Side-chain changes in a minibinder against a nuclear transport factor 2 family protein

The binder covers a surface of helices and loops on a nuclear transport factor 2 family protein from Alphaproteobacteria. This surface comprises a phenylalanine-bearing loop, a helix rich in alanine and glutamate, and a largely nonpolar stretch near the C terminus. All structures and effects reported here come from computational prediction, and none is measured.

Target sequence: MQMSVEENKQVVRDYFSASAVGDLARLDQLIADDATRWMIPSTPFSGVANKAEMMAAFEAVSGASDEPFGNEVEHITAEDNRVSVTATSYLKLRSGKVYANQYHFLFFVENGKITSIKEYFDTAHFNEIFTPEEMAKLG

Starting binder, 69 residues: PTVAEEIEELIRKLARDNPQLADFANASLERLQEISGQVPEARLRALRDKLRETSGKTAMYALVHFFAQ

Modelled complex:
């Protein structure tokens, strides 16, 4: 099965659209069963997650806000099976704190499914907003 | 033990087994102790059952989800 660069970009656009509204069924379709997600070091969430951990994270984030999680995709560039994205993220917590970060994502796509994600962001800002205490009292 | 006490022990185990999550686990323990008497028993049982089947980051996400409700 051959996938074009444009088809790979569309899989990634669909991923962001689904994650923005917490569409777990759609995310399950887009993410390969053996997929992994790596997050840049120095947060409690950092390191490698499997698909079950990714799905649990989507569910947790969906519960943390009454508004859609706001990834604003800036640029998408692709070559072969790799899709590179720059984006800004915005989340207003029920506590009133604002998480506003800048991300780079590198996706690997095979046969219309995401097989790997690498996420890079400002960990200092992440840790300032998502303290242990803040995470334990969301809602 | 009560369901709440079972959950507390599972959170303590999370802290012991996962140093990078220990601060979150300890904060979760304190928060649970504040609210458990006000939470429906069925929600506590669901959390306990979820924590028994998970570990590490997945257990952390289950707690985050529970507190966000």
């Amino acid at each position: 099965m051959q996938m074009s660069v444009e088809e790979n970009k569309q899989v990634v656009r669909d991923y962001f659209s689904a994650s923005a509204v917490g569409d777990l069924a759609r995310l399950d379709q887009l993410i390969a069963d053996d997929a992994t997600r790596w997050m840049i070091p120095s947060t409690p969430f950092s390191g490698v997650a499997n698909k079950a951990e990714m799905m649990a994270a989507f569910e947790a984030v969906s519960g943390a806000s009454d508004e859609p999680f706001g990834n604003e995709v800036e640029h998408i560039t692709a070559e072969d099976n790799r899709v590179s994205v720059t984006a800004t993220s915005y989340l207003k917590l029920r506590s009133g704190k604002v998480y506003a970060n800048q991300y780079h994502f590198l996706f690997f796509v095979e046969n219309g499914k995401i097989t790997s994600i690498k996420e890079y962001f400002d960990t200092a800002h992440f840790n300032e907003i998502f303290t242990p205490e803040e995470m334990a009292k969301l809602g | 033990p009560t369901v709440a006490e079972e959950i507390e022990e599972l959170i303590r185990k999370l802290a012991r087994d996962n140093p990078q999550l220990a601060d979150f686990a300890n904060a979760s323990l304190e928060r649970l102790q504040e609210i458990s008497g006000q939470v429906p028993e069925a929600r506590l049982r669901a959390l306990r059952d979820k924590l028994r089947e998970t570990s590490g980051k997945t257990a952390m996400y289950a707690l985050v989800h529970f507190f966000a409700q």

The binder approaches through its second and fourth helices. On helix 2, D23 and A27 lie against target P132, F24 against M135, and R31 against A136. On helix 4, K57, M60 and Y61 gather around target F45, while V64, H65 and A68 follow the target helix from E59 to G63, and F67 meets target A136. Each round alters the best design so far, called the incumbent.

Round 1. F67V, near the end of helix 4, gives a far better predicted binder. Valine keeps the contact with target A136. Elsewhere, binder Q20 and F24 gain target P44 and binder L21 gains target F45, while binder R31 leaves A136, V64 leaves A60, and Y61 loses its hydrogen bond to target R37. The smaller side chain may let helix 2 settle toward the target loop. This variant becomes the incumbent.

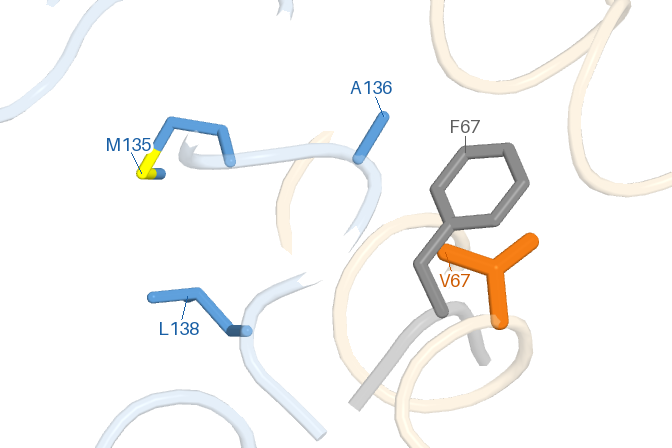
F67V beside target M135, A136 and L138, with the old side chain in gray, the new one in orange and target residues in blue. In every panel, a dashed line is a polar contact in that particular model; some don't hold up in repeat predictions, and the text doesn't count them.

Round 2. F24Y/V64F/V67F outperforms the incumbent in silico. On helix 2, Y24 keeps the ring's contacts with target P44, F45, T131, P132 and M135, and adds packing against F130 and a hydrogen bond to its backbone. On helix 4, F64 spans target F45 and M135, where valine touches M135 and L138. The restored F67 stays on target A136 and forms a main-chain hydrogen bond with G139. Binder R31 returns to target A136 and binder A68 engages G63 and R94, although Q20 slips off P44. This round alone cannot apportion the gain, and all three changes carry forward.

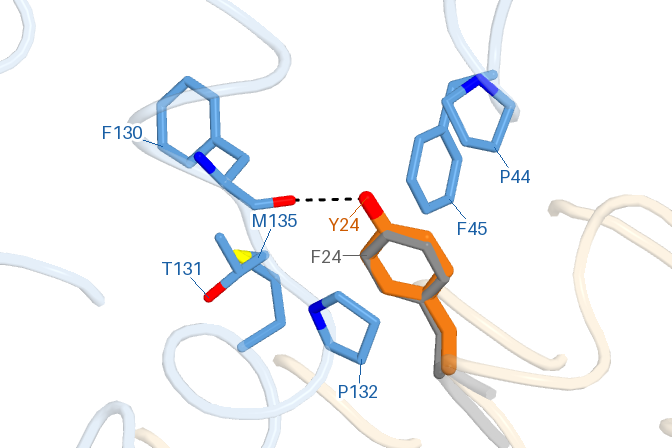
F24Y among target P44, F45, F130, T131, P132 and M135.

Round 3. D23E leaves computed binding about the same. Either acid rests against target P132 from helix 2, so the extra methylene appears to add little. The incumbent keeps D23.

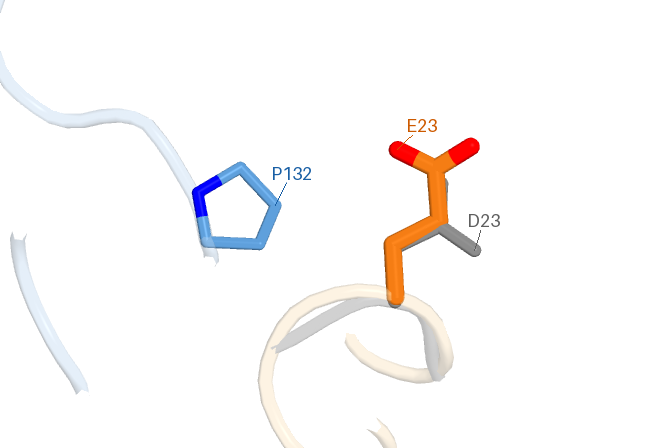
D23E next to target P132.

Round 4. A27T/K57S/Y61K has a strongly negative predicted effect. The variant cannot be placed reliably, so only the old contacts offer clues. In the incumbent, A27 touches target P132, K57 hydrogen-bonds to the backbone of target F45 and S46 and forms a salt bridge with E53, and Y61 covers target F45, E53, A56, A57 and A60. Serine is probably too short to replace lysine, and lysine lacks tyrosine's flat face, but the effects are not separated.

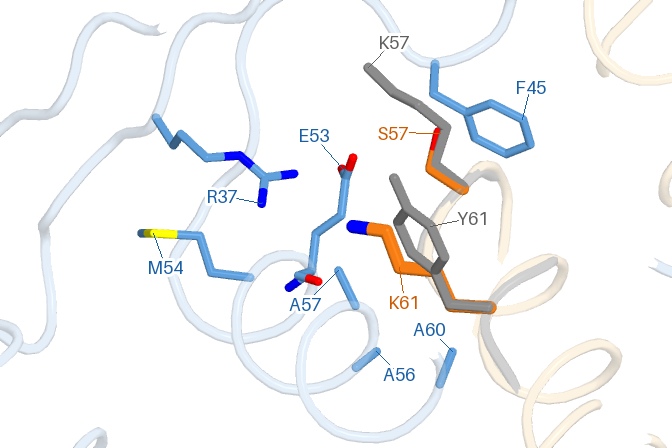
Y61K and K57S, overlaid on the incumbent's pose, near target F45, E53, A56, A57 and A60.

Round 5. With Y24H/K57E/Y61I, computed binding goes down sharply. No dependable arrangement of the complex emerges. The changes shrink the ring that reaches target F130, put an acid near target E53, and remove the aromatic cover from the target's alanine-rich helix. Any of these could contribute.

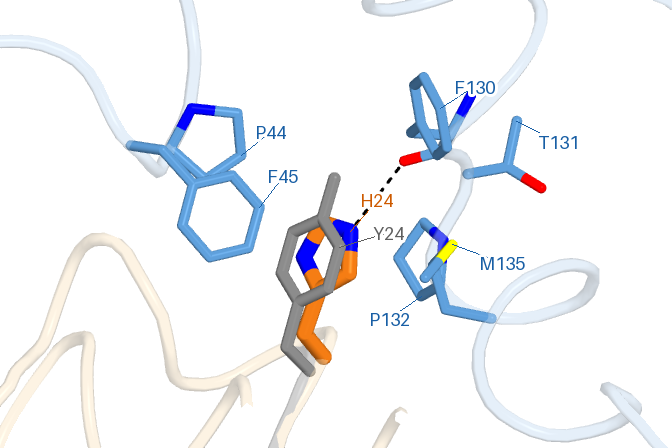
Y24H with target P44, F45, F130, P132 and M135.

Round 6. Y24F alone is a far poorer predicted binder, and its position on the target is uncertain. Only the hydroxyl is removed, which suggests that the hydrogen bond to the target F130 backbone helps anchor the incumbent. Earlier designs with F24 and V64 do adopt a defined pose, so the need for the hydroxyl may depend on the surrounding side chains.

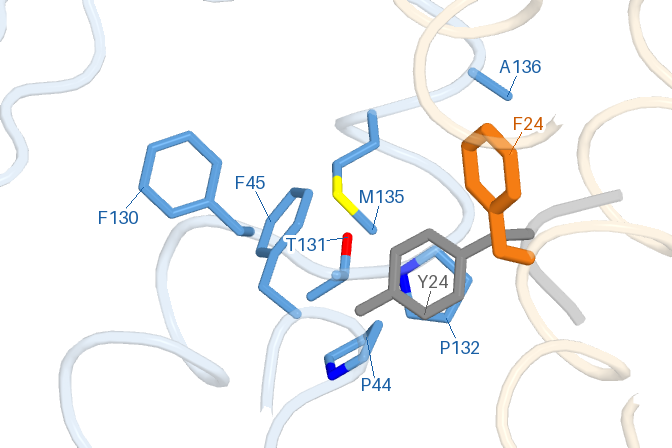
Y24F surrounded by target P44, F45, F130, P132, M135 and A136.

Round 7. Y24R is expected to hurt greatly. The prediction settles on no trustworthy pose. Arginine can donate hydrogen bonds, but its flexible, charged side chain presumably suits the mostly nonpolar site between target P44, F45, P132 and M135 less well than a rigid ring does.

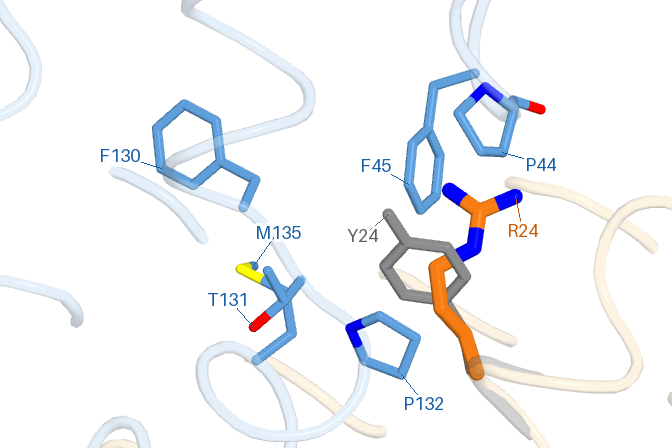
Y24R, superimposed on the incumbent's pose, amid target P44, F45, F130, P132 and M135.

Round 8. L32F/T58V/Y61H underperforms in silico. Binder position 32, on helix 2, has no consistent target contact with either residue. On helix 4, V58 keeps threonine's contact with target E53 and adds A52, whereas H61 retains F45, A56 and A57 but gives up E53 and A60. Binder K57 also loses its salt bridge and its hydrogen bond to the F45 backbone, and L21 leaves target P44. Reduced coverage by the smaller ring at 61 is a plausible cause, though it is not tested alone.

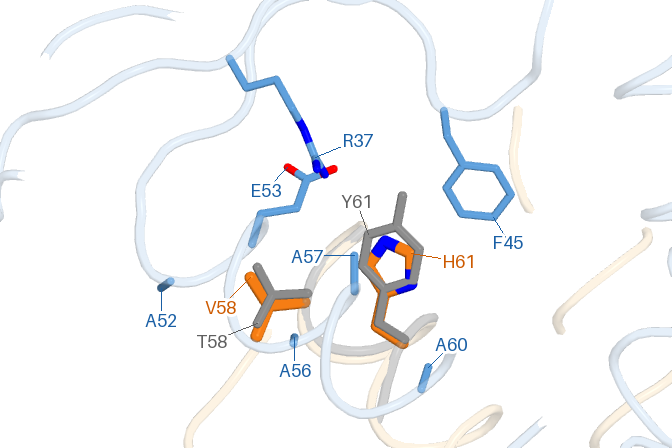
Y61H and T58V facing target F45, A52, E53, A56, A57 and A60.

Round 9. For L21F/Y61I/A68D, the predicted effect is large and negative. The new contacts cannot be read with confidence. In the incumbent, L21 on helix 2 lies against target P44 and F45, and A68 at the tip of helix 4 sits against target G63 and L138, with a backbone hydrogen bond to R94. Added bulk at 21, charge at 68 and loss of the Y61 ring are all possible explanations.

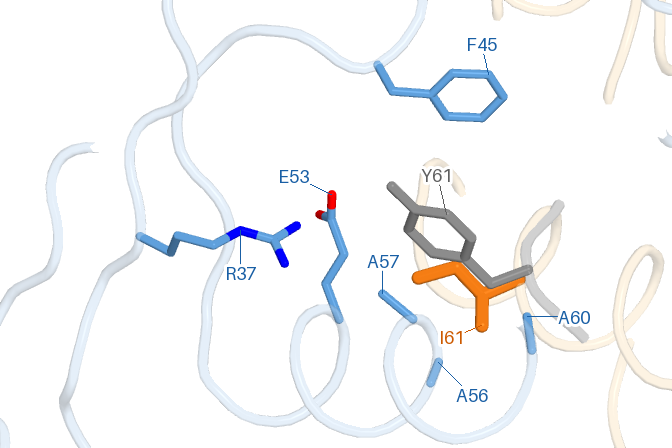
Y61I, placed on the incumbent's pose, opposite target F45, E53, A56, A57 and A60.

Round 10. T58F/Y61R/A68K yields a much poorer predicted binder, with no well-defined placement. A bulky ring replaces the threonine beside target E53, and long cationic side chains replace the residues facing the target's alanines and G63. Crowding or buried charge may be responsible, but no single change can be blamed.

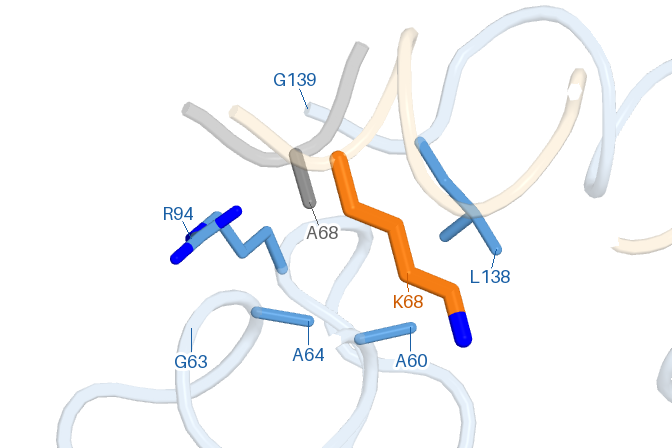
A68K near target A60, G63, A64, R94, L138 and G139.

Round 11. D23S/S28F/Y61I underperforms by a wide margin in silico. S23 only grazes target P132, where aspartate packs against it. On the same helix, F28 reaches target M135 and A136, improving on serine's marginal contact with A136. I61 keeps target F45 and E53 but uncovers A56, A57 and A60. Binder K57 and T58 gain hydrogen bonds and F64 reaches A60, yet L21 and Y24 both leave target F45, and Y24 no longer packs against F130. The new contacts apparently fail to offset those lost around the two tyrosine positions.

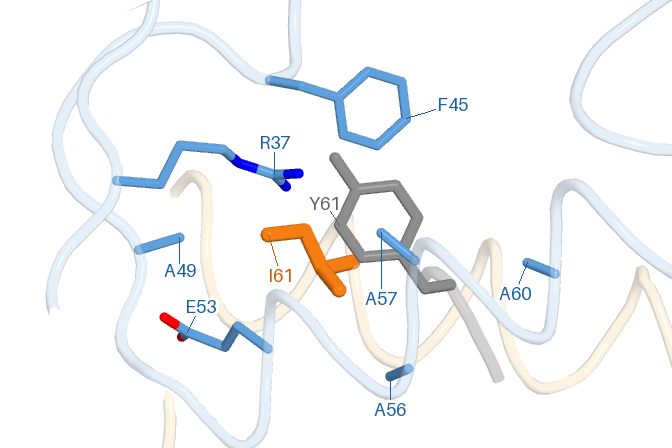
Y61I alongside target F45, E53, A56, A57 and A60.

Round 12. Computed binding goes down with K57E. Lysine's salt bridge to target E53 gives way to a close approach of like charges, and its hydrogen bonds to the F45 and S46 backbone disappear. The disturbance runs along helix 4: M60 leaves target F45, Y61 leaves E53, and H65 loses its hydrogen bond to the E59 backbone. A positively charged donor seems to suit this site because it can serve both the acid and the loop's carbonyl groups.

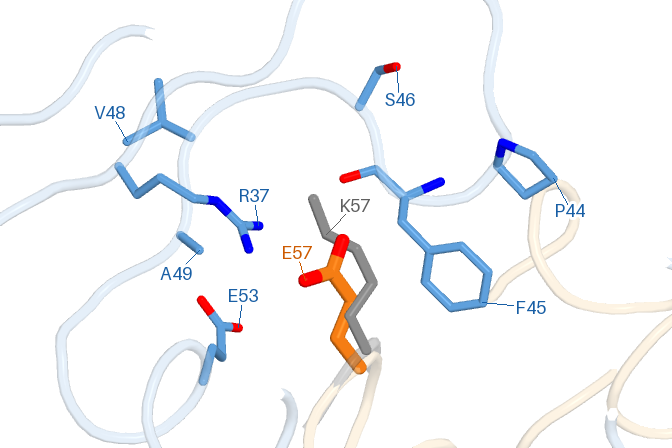
K57E beside target F45, S46, V48 and E53.

Round 13. A68I is expected to hurt substantially. Isoleucine keeps target G63 and L138 and adds A60 and A64, but the backbone hydrogen bond to R94 is lost. Farther along the helix, binder K57 and Y61 both detach from target E53. The branched side chain may act as a wedge, gaining local contact while displacing the rest of helix 4.

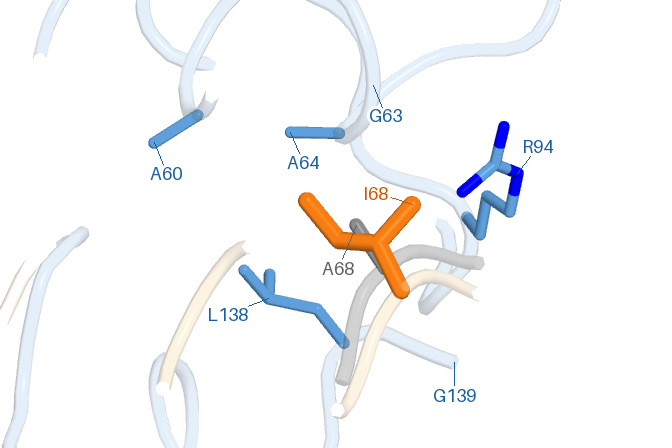
A68I among target A60, G63, A64, R94 and L138.

Round 14. Y24A has a large negative predicted effect and leaves the binding mode unresolved. A methyl group can neither span the space between target F45 and M135 nor hydrogen-bond to F130. Together with the phenylalanine and arginine results, this suggests that the site favors a ring and a hydroxyl in combination.

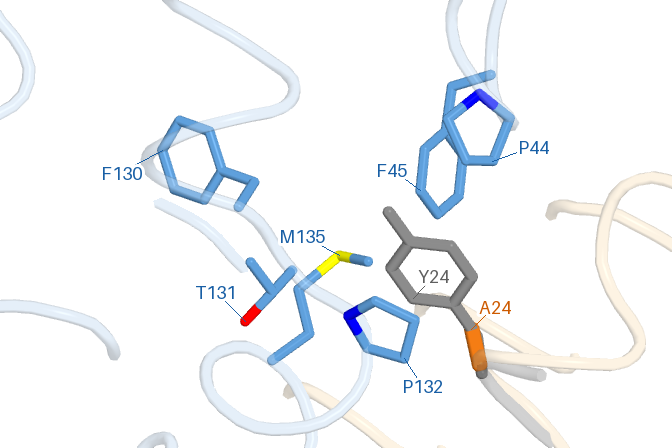
Y24A with target P44, F45, F130, T131, P132 and M135.

Round 15. Q20N/F67Y/A68G is a poorer predicted binder. N20 hydrogen-bonds to the backbone of target P44, a residue that glutamine only brushes, and Y67 reproduces phenylalanine's contacts with A136 and G139. G68 keeps the bond to target R94 but loses G63 and L138, while binder F64 picks up L138. Losing alanine's methyl group and helical preference may outweigh the gains, although glycine's share is not isolated.

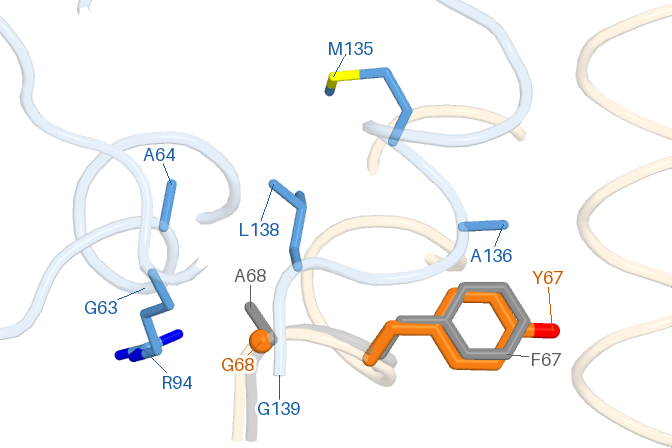
A68G and F67Y near target G63, R94, A136, L138 and G139.

Round 16. With T58D, computed binding goes down steeply, and the variant has no reliable pose. Threonine lies against target E53, so aspartate probably brings repulsion and may compete with E53 for binder K57. This reading agrees with the effect of an acid at position 57.

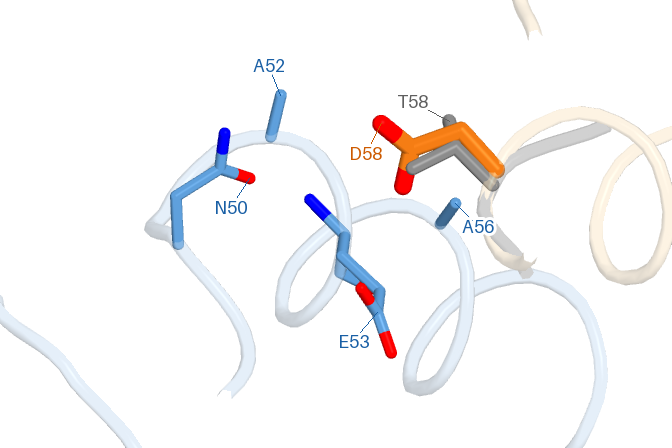
T58D, overlaid on the incumbent's pose, next to target N50, A52, E53 and A56.

The best design overall is the incumbent from round 2, a far better predicted binder than the start, with a confidently modelled interface. Because position 67 returns to phenylalanine, its net changes are F24Y/V64F.

Final sequence: PTVAEEIEELIRKLARDNPQLADYANASLERLQEISGQVPEARLRALRDKLRETSGKTAMYALFHFFAQ

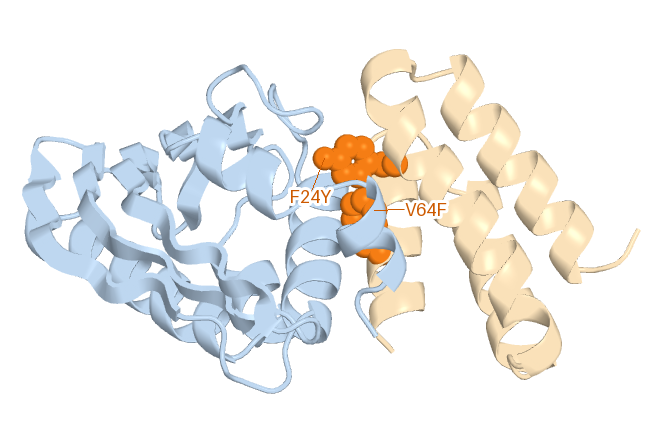
The whole final complex, with the target in pale blue, the binder in pale orange and the side chains changed by F24Y/V64F as orange spheres.

The predictions favor a binder that surrounds target F45 with nonpolar and aromatic side chains and hydrogen-bonds to the exposed backbone nearby. The clearest preference is for tyrosine at binder position 24, where the ring spans the F45 loop and the C-terminal stretch and the hydroxyl reaches F130. Lysine is favored at 57, pairing with target E53, along with uncharged threonine at 58 and compact alanine at 68, opposite target G63. Phenylalanine at 64 and tyrosine at 61 also appear useful, although the evidence for both comes only from combined changes. Position 23 accepts either acid, and both valine and phenylalanine at 67 occur in improved designs. The predictions argue against replacing Y24, placing acids near target E53, or enlarging residue 68, even when the larger side chain touches more of the target.